Designing a minibinder for a GreA/GreB family elongation factor

The surface this binder covers is mostly helical: two stretches of helix and a short piece of strand, with hydrophobic side chains scattered among polar and charged ones. The target is a GreA/GreB family elongation factor from Pseudomonadota.

Target sequence: MIYLTENGFKRLQSLLQKKQEEYDQVRAARQAAFELSGDGWHDNPEFNRQQQMEASLNHTIKELTDRLAQARLVVITEGARPVGEVAIGSWVSISRWNVRGNERIDEQWEIVGFDETDADCRQIAYNAPLAKAIMGLKTGDLSEELSLGNQTWEIEITALSKNKPSIHSN

Starting binder, a 67-residue minibinder: SPSEEAQELLAEAVGLLKSVASGGNFDPDEVRKSVRKIESALEDVPEDPQIVSQIILILKIILSRLS

Structure prediction before any mutation:
């Protein structure tokens, strides 16, 4: 079972529809290549390429469909974000440093749905390594060590906020 | 349990798509009957726009494979 936001569901549905459209195009191209071959009992590289693409797209469509079946909606409500512990929908402030102690990074993240990371919007999926390391932690808690980018990090939860800052307020 | 009914219909639609997409043989008339059963059952499910839209999308994909 995975959790998706409304945007996550929309993206997954759009991707499934796109892959089905690609499948339909590949199937039509394979049929056209077969008809142009005439004696296609020997080597028909375009037919073979399209057949391989069709099989790959079918696998992807089955996987995306399974993901839709496993998905459950999570509603993130501004002003009601979790503050008792890091959870899906949290706006979390963290301080992290490498174990050598020579680099410290202060960050803020919105914890969002499965594979919904968008760093430009400061959104991190609950299943991403950083988010996994901090899920369930409270303000003032320290994470266990996290290996990330060939470095080992420790993470402190410095705040959990009911509201996400406006992107227009600088 | 209204959410459970919608989830069961979603699982049925997914299973049907997998059988149609497997590359094996299927009876298009039996698949159409199964699609109509799921569509009819959706009329009795309380509104859950996310799950219903997913089921409808999957049913459209199934039907496109039968043409």
């Amino acid at each position: 079972m995975i959790y998706l936001t409304e945007n996550g569901f929309k993206r997954l549905q759009s991707l499934l529809q796109k892959k089905q459209e690609e499948y339909d195009q590949v199937r039509a191209a394979r049929q056209a290549a077969f008809e142009l071959s005439g004696d296609g009992w020997h080597d028909n590289p375009e037919f073979n390429r399209q057949q391989q693409m069709e099989a790959s797209l079918n696998h992807t469509i089955k996987e995306l469909t399974d993901r839709l079946a496993q998905a459950r909606l999570v509603v993130i409500t501004e002003g009601a974000r979790p503050v008792g512990e890091v959870a899906i929908g949290s706006w979390v402030s963290i301080s992290r440093w490498n174990v050598r102690g020579n680099e410290r990074i202060d960050e803020q993240w919105e914890i969002v749905g499965f594979d919904e990371t968008d760093a430009d919007c400061r959104q991190i999926a609950y299943n991403a390594p950083l988010a996994k390391a901090i899920m369930g932690l409270k303000t003032g808690d320290l994470s266990e060590e996290l290996s990330l980018g060939n470095q080992t990090w420790e993470i402190e939860i410095t705040a959990l906020s009911k509201n996400k800052p406006s992107i227009h307020s600088n | 349990s209204p959410s459970e009914e919608a989830q069961e219909l979603l699982a049925e639609a997914v299973g049907l798509l997998k059988s149609v997409a497997s590359g094996g043989n299927f009876d298009p008339d039996e698949v159409r009957k199964s699609v109509r059963k799921i569509e009819s059952a959706l009329e009795d499910v309380p509104e859950d726009p996310q799950i219903v839209s997913q089921i409808i999308l999957i049913l459209k994909i199934i039907l496109s494979r039968l043409s």

All structures and outcomes here come from computation, and no affinity has been measured. Each mutant is made from the best design so far, the incumbent, and compared with it. Edits always refer to the binder.

Problem. The edit L17F falls in the binder's first helix. The starting design has no reliable pose, so Leu17 has no known partners. Is my colleague right to expect weaker binding?

Solution. No, predicted binding is far stronger, and this mutant becomes the incumbent. Phe17 rests against the target's Ile61, Lys62 and Thr65. Its broad ring probably covers their nonpolar parts well enough to anchor the helix.

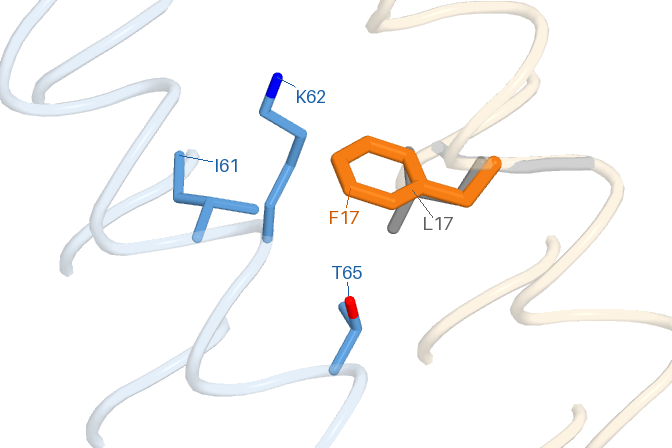
L17F with the target's Ile61, Lys62 and Thr65; in close-ups the old side chain is gray, the new one orange and target residues blue. These views use one predicted model apiece and draw its polar contacts as dashes; a bond that most other predictions lack is treated as absent in the text.

Problem. F17I/S64R replaces that ring along with Ser64 in the third helix, which hydrogen-bonds to the target's Gln20 and, through backbone, Arg27. Where does this mutant land relative to the incumbent?

Solution. On par in the prediction, so the incumbent stays. Ile17 reaches only the target's Thr65, but Arg64 forms a salt bridge with its Asp24, and the binder's Lys18 and Ala21 add packing. Gains and losses may cancel.

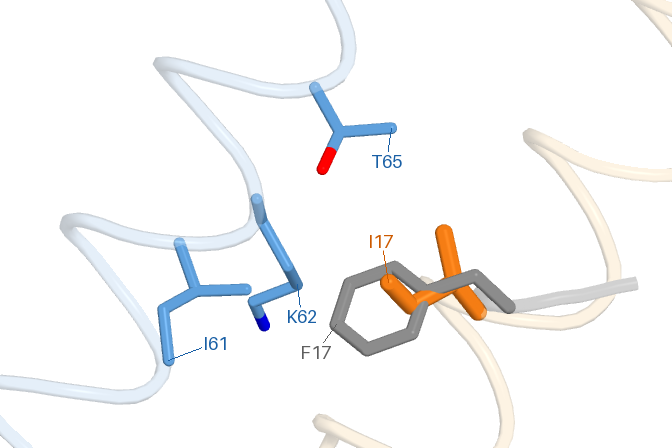
F17I with the target's Ile61, Lys62 and Thr65.

Problem. In the first helix, Ala21 touches the target's Lys62 and makes a backbone hydrogen bond to its Asn58. In the third, Arg65 hydrogen-bonds to the target's Gln20 and Asn58 and lies against Tyr23. What happens to predicted affinity with A21L/R65M?

Solution. It falls sharply, and no dependable pose remains. Methionine cannot reproduce arginine's hydrogen bonds, and leucine may crowd a close approach, but either edit could be responsible.

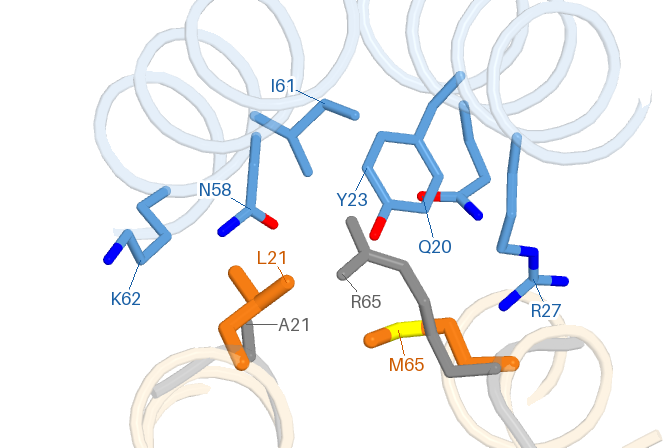
R65M and A21L, laid onto the earlier design's pose, with the target's Gln20, Tyr23, Arg27, Asn58, Ile61 and Lys62.

Problem. K18E/R65Y alters the same arginine and the first helix's Lys18, which forms a salt bridge with the target's Asp66. My colleague expects poorer binding. Do you agree?

Solution. Your colleague is right: predicted binding is much weaker. Glu18 finds no lasting partner and may be repelled by the target's Asp66. Tyr65 keeps the target's Tyr23 and Asn58 but loses Gln20. Both changes could contribute.

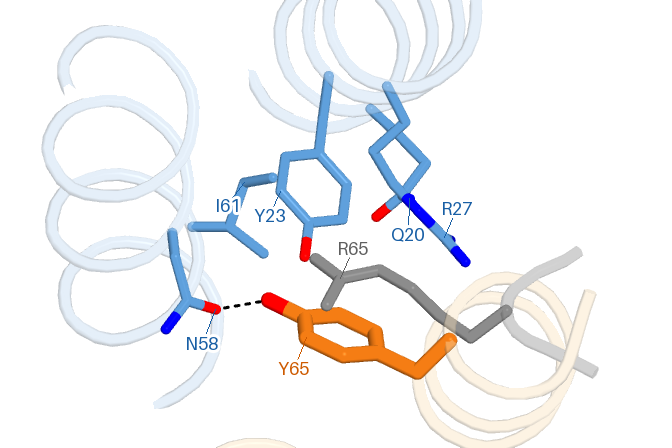
R65Y with the target's Gln20, Tyr23, Arg27, Asn58 and Ile61.

Problem. K18F/R65V puts hydrophobic residues in place of the lysine that pairs with the target's Asp66 and the arginine that links its Gln20 and Asn58. Where does this mutant rank?

Solution. Far below the incumbent, with no convincing predicted pose. Neither new side chain can form salt bridges or conventional hydrogen bonds, which plausibly matters beside such polar partners.

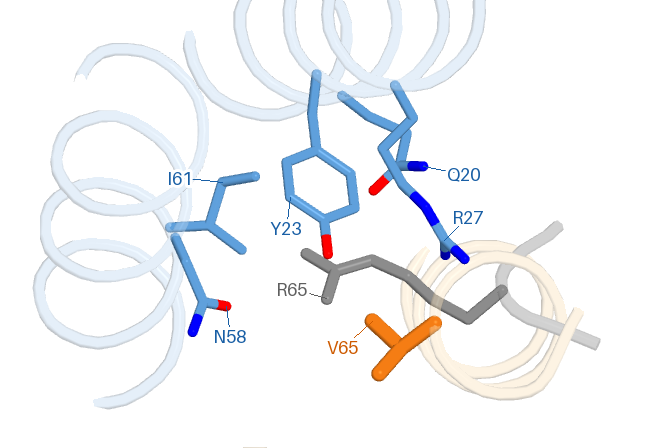
R65V with the target's Gln20, Tyr23, Arg27, Asn58 and Ile61.

Problem. Gln54, in the third helix, contacts the target's Phe9, Gln13 and Leu68 and hydrogen-bonds to the Phe9 backbone. How does predicted affinity respond to Q54K/R65Q, which also replaces the arginine beside the target's Tyr23?

Solution. It drops steeply. Lys54 touches the target's Phe9 and Leu68 and bonds to backbone at Leu68 and Ala71, while Gln65 only grazes the arginine's former partners. The binder's Gln7 and Val14 lose contacts too. New hydrogen bonds elsewhere do not appear to compensate, and a charge may sit poorly in this largely nonpolar patch.

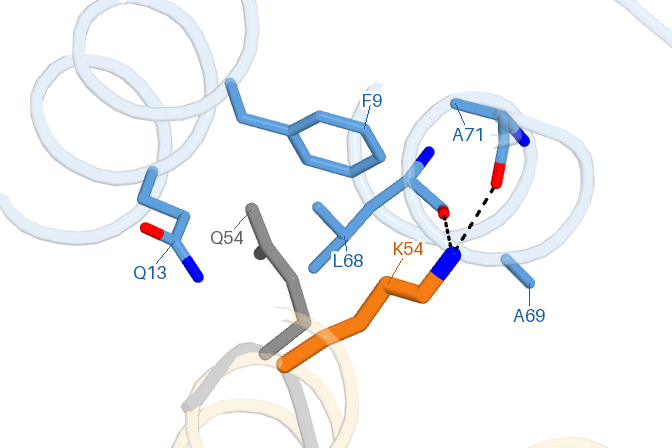
Q54K with the target's Phe9, Gln13, Leu68, Ala69 and Ala71.

Problem. Q50P changes a third-helix glutamine that leans on the target's Glu6. Is my colleague correct that the mutant should bind more poorly?

Solution. No, predicted binding is comparable, and the incumbent stays. Pro50 instead meets the target's Phe9 and Leu73. Proline is often tolerated near the start of a helix, which may explain the even exchange.

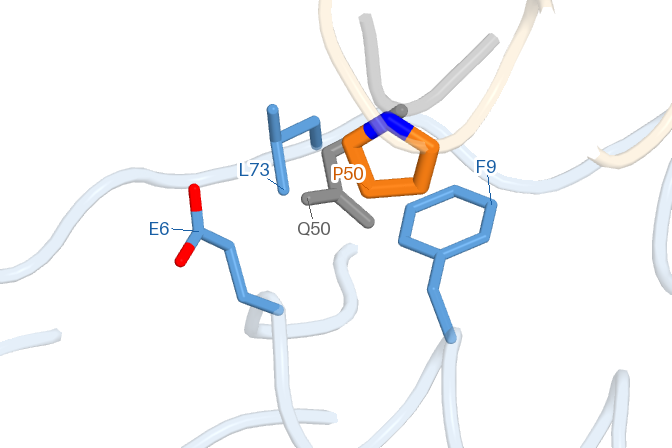
Q50P with the target's Glu6, Phe9 and Leu73.

Problem. R65Q is now made alone, replacing the arginine that touches the target's Gln20, Tyr23 and Asn58. Where does it land?

Solution. Below the incumbent in the prediction. Gln65 retains only the hydrogen bond to the target's Asn58 and seems too short to span all three partners. The loss is smaller than with Q54K/R65Q, suggesting that Lys54 added a cost there.

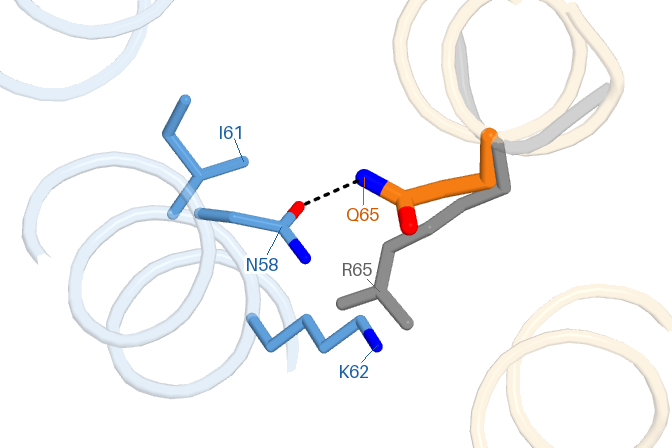
R65Q, with the old binder laid onto the new pose, beside the target's Asn58, Ile61 and Lys62.

Problem. Val14, in the first helix, sits against the target's Thr65 and Ala69, and Gln54 against its Phe9, Gln13 and Leu68. What does V14Y/Q54H do to predicted affinity?

Solution. It falls a long way. Tyr14 adds contact with the target's Leu68, and His54 keeps the packing but loses the hydrogen bond. The binder's Ile58 parts from the target's Leu68, and its Gln7 stops packing against Arg72. Two rings near the same leucine may crowd the interface.

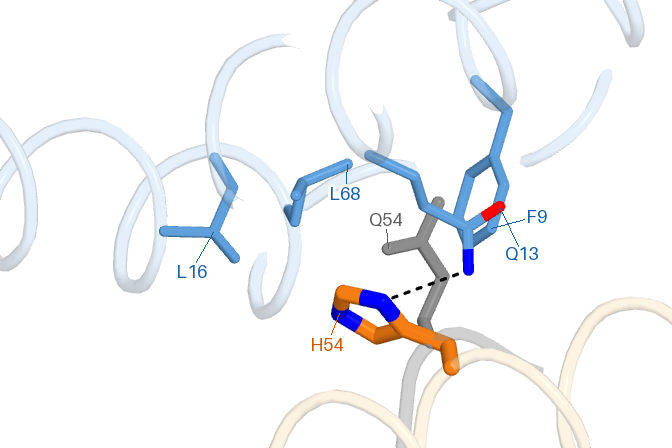
Q54H with the target's Phe9, Gln13, Leu16 and Leu68.

Problem. Q50G/R65P replaces the glutamine touching the target's Glu6 and the arginine bonded to its Gln20 and Asn58. My colleague anticipates weaker binding. What is your opinion?

Solution. Your colleague is right: the prediction is far worse and yields no trustworthy pose. Proline removes the arginine's polar reach and may distort the helix end, while glycine offers no side chain. Their effects cannot be separated.

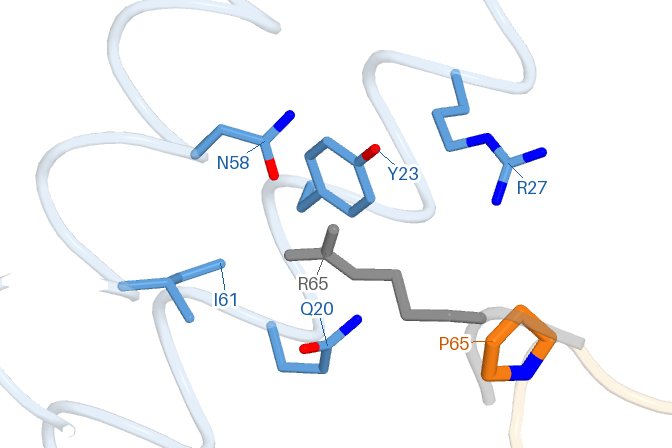
R65P with the target's Gln20, Tyr23, Arg27, Asn58 and Ile61.

Problem. I51Q/Q54L alters two third-helix residues. Ile51 has no persistent target contact, while Gln54 touches the target's Phe9, Gln13 and Leu68. Where does this mutant stand?

Solution. Above the incumbent in the prediction, and both edits carry forward. Leu54 nestles against the target's Gln13 and Leu68, while Gln51 stays out of steady contact. The binder's Ile58 loses the target's Leu68, and Gln7 loses its bond to Arg72. Leucine may suit the nonpolar patch better than glutamine, though neither edit is tested alone.

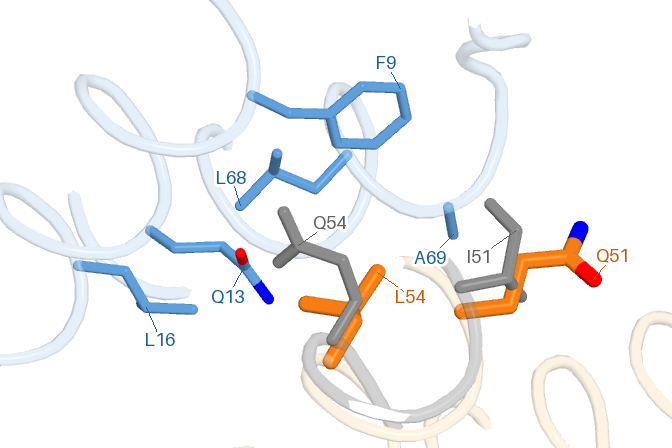
Q54L and I51Q with the target's Phe9, Gln13, Leu16, Leu68 and Ala69.

Problem. A21R replaces the alanine that touches the target's Lys62 and makes a backbone hydrogen bond to its Asn58. What happens to predicted affinity?

Solution. It falls sharply. Arg21 brings positive charge close to the target's Lys62, the backbone bond disappears, and the binder's Phe17 loses that lysine. Repulsion and bulk are both plausible causes.

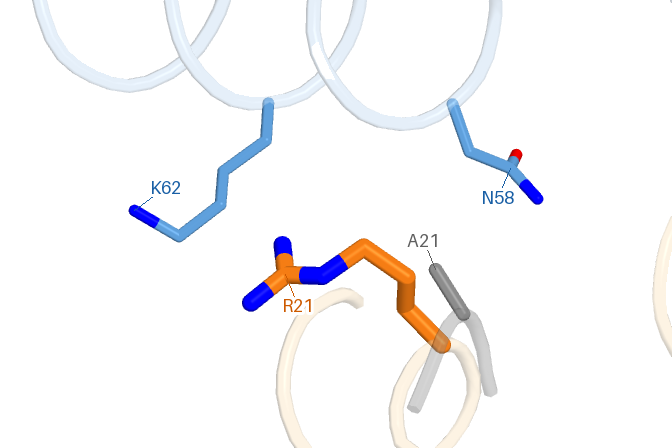
A21R with the target's Asn58 and Lys62.

Problem. R65K keeps the positive charge of the residue contacting the target's Gln20, Tyr23 and Asn58. Is my colleague right to expect poorer binding?

Solution. Yes, predicted binding is much poorer. Lys65 holds only the target's Asn58, and the binder's Val14 and Ala21 each lose a contact, although Gln50 gains a bond to the target's Glu6. Charge alone seems insufficient: arginine's flat, branched tip can bond in several directions while lying against a ring.

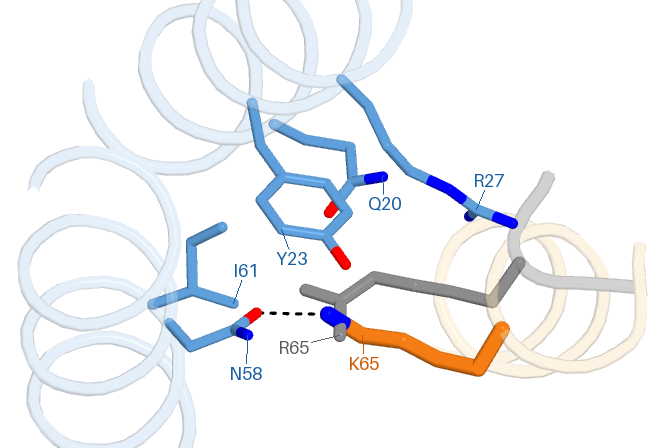
R65K with the target's Gln20, Tyr23, Arg27, Asn58 and Ile61.

Problem. L10M changes a first-helix leucine resting on the target's Ala69. Where does this mutant fall relative to the incumbent?

Solution. About level in the prediction, so it is not kept. Met10 shifts to the target's Leu68, and the binder's Gln7 gains bonds to backbone at the target's Leu68 and Ala69. Either hydrophobic side chain appears adequate.

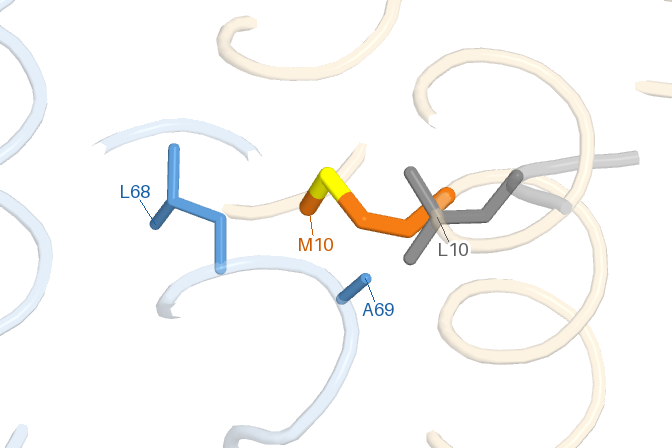
L10M with the target's Leu68 and Ala69.

Problem. A21Q/L57G replaces the alanine beside the target's Asn58 and Lys62 and a third-helix leucine packed against its Gln13, Leu16 and Gln17. Which way does predicted affinity move?

Solution. Far downward. Gln21 hydrogen-bonds to the target's Asn58, but the binder's Phe17 again loses the target's Lys62, and Gly57 makes no stable contact. Glycine may leave a gap and loosen the helix, while a larger residue 21 may displace Phe17.

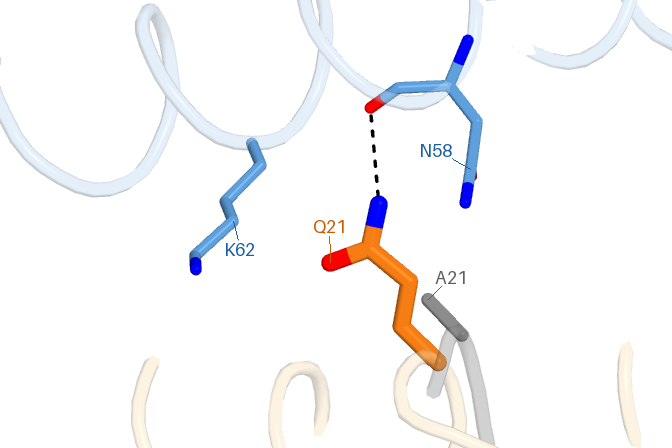
A21Q with the target's Asn58 and Lys62.

Problem. In the current incumbent, Gln50 touches the target's Phe9, and Leu57 its Gln13, Leu16 and Gln17. My colleague expects Q50P/L57V to bind more poorly. Is that so?

Solution. No, predicted binding is stronger, and this mutant becomes the incumbent. Pro50 contacts the target's Glu6, Phe9 and Leu73, and Val57 keeps Gln13 and Gln17. The binder's Gln7 gains bonds to target backbone, Leu10 shifts to the target's Leu68, and Ser64 loses its bond to Gln20. Valine may let the helix settle closer. Q50P alone was neutral, but in an earlier incumbent, so the credit remains uncertain.

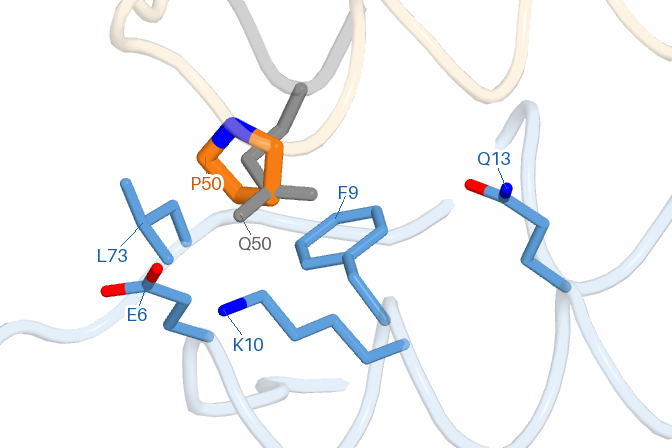
Q50P with the target's Glu6, Phe9, Lys10, Gln13 and Leu73.

The best design overall carries L17F/Q50P/I51Q/Q54L/L57V. It has a confidently modelled interface and ranks far above the start.

Final sequence: SPSEEAQELLAEAVGLFKSVASGGNFDPDEVRKSVRKIESALEDVPEDPPQVSLIIVILKIILSRLS

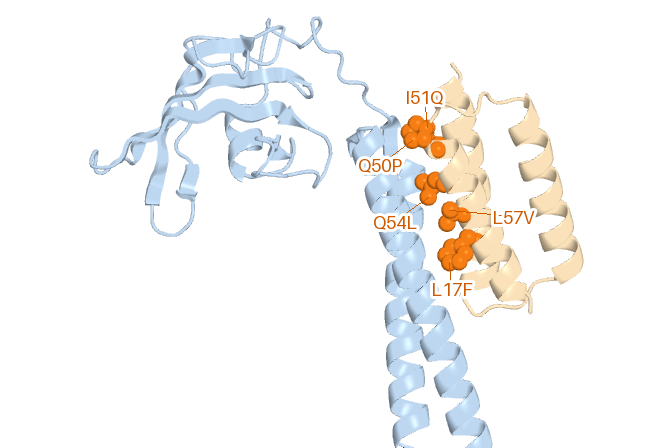
The final complex, with the target pale blue, the binder pale orange and side chains that differ from the start as orange spheres.

The predictions favor two binder helices with compact hydrophobic side chains and well-placed polar ones. On the first, Phe17 covers the target's Ile61, Lys62 and Thr65, supported by the binder's Leu10 and Val14. Small Ala21 fits beside the target's Lys62, Lys18 pairs with its Asp66, and Gln7 bonds to its backbone.

On the third helix, they favor Pro50, Leu54 and Val57 along the target's Phe9, Gln13, Gln17 and Leu68, with the binder's Ile58 and Ile61 against the target's Leu16. Arg65 ties together the target's Gln20, Tyr23 and Asn58, and every mutant lacking it ranks lower.

They argue against replacing that arginine, even with lysine, and against a large positive side chain at binder position 21. With less certainty, because these edits come in pairs, they also disfavor other bulky residues at 21, losing the lysine at 18, tyrosine at 14, lysine or histidine at 54, and glycine at 50 or 57.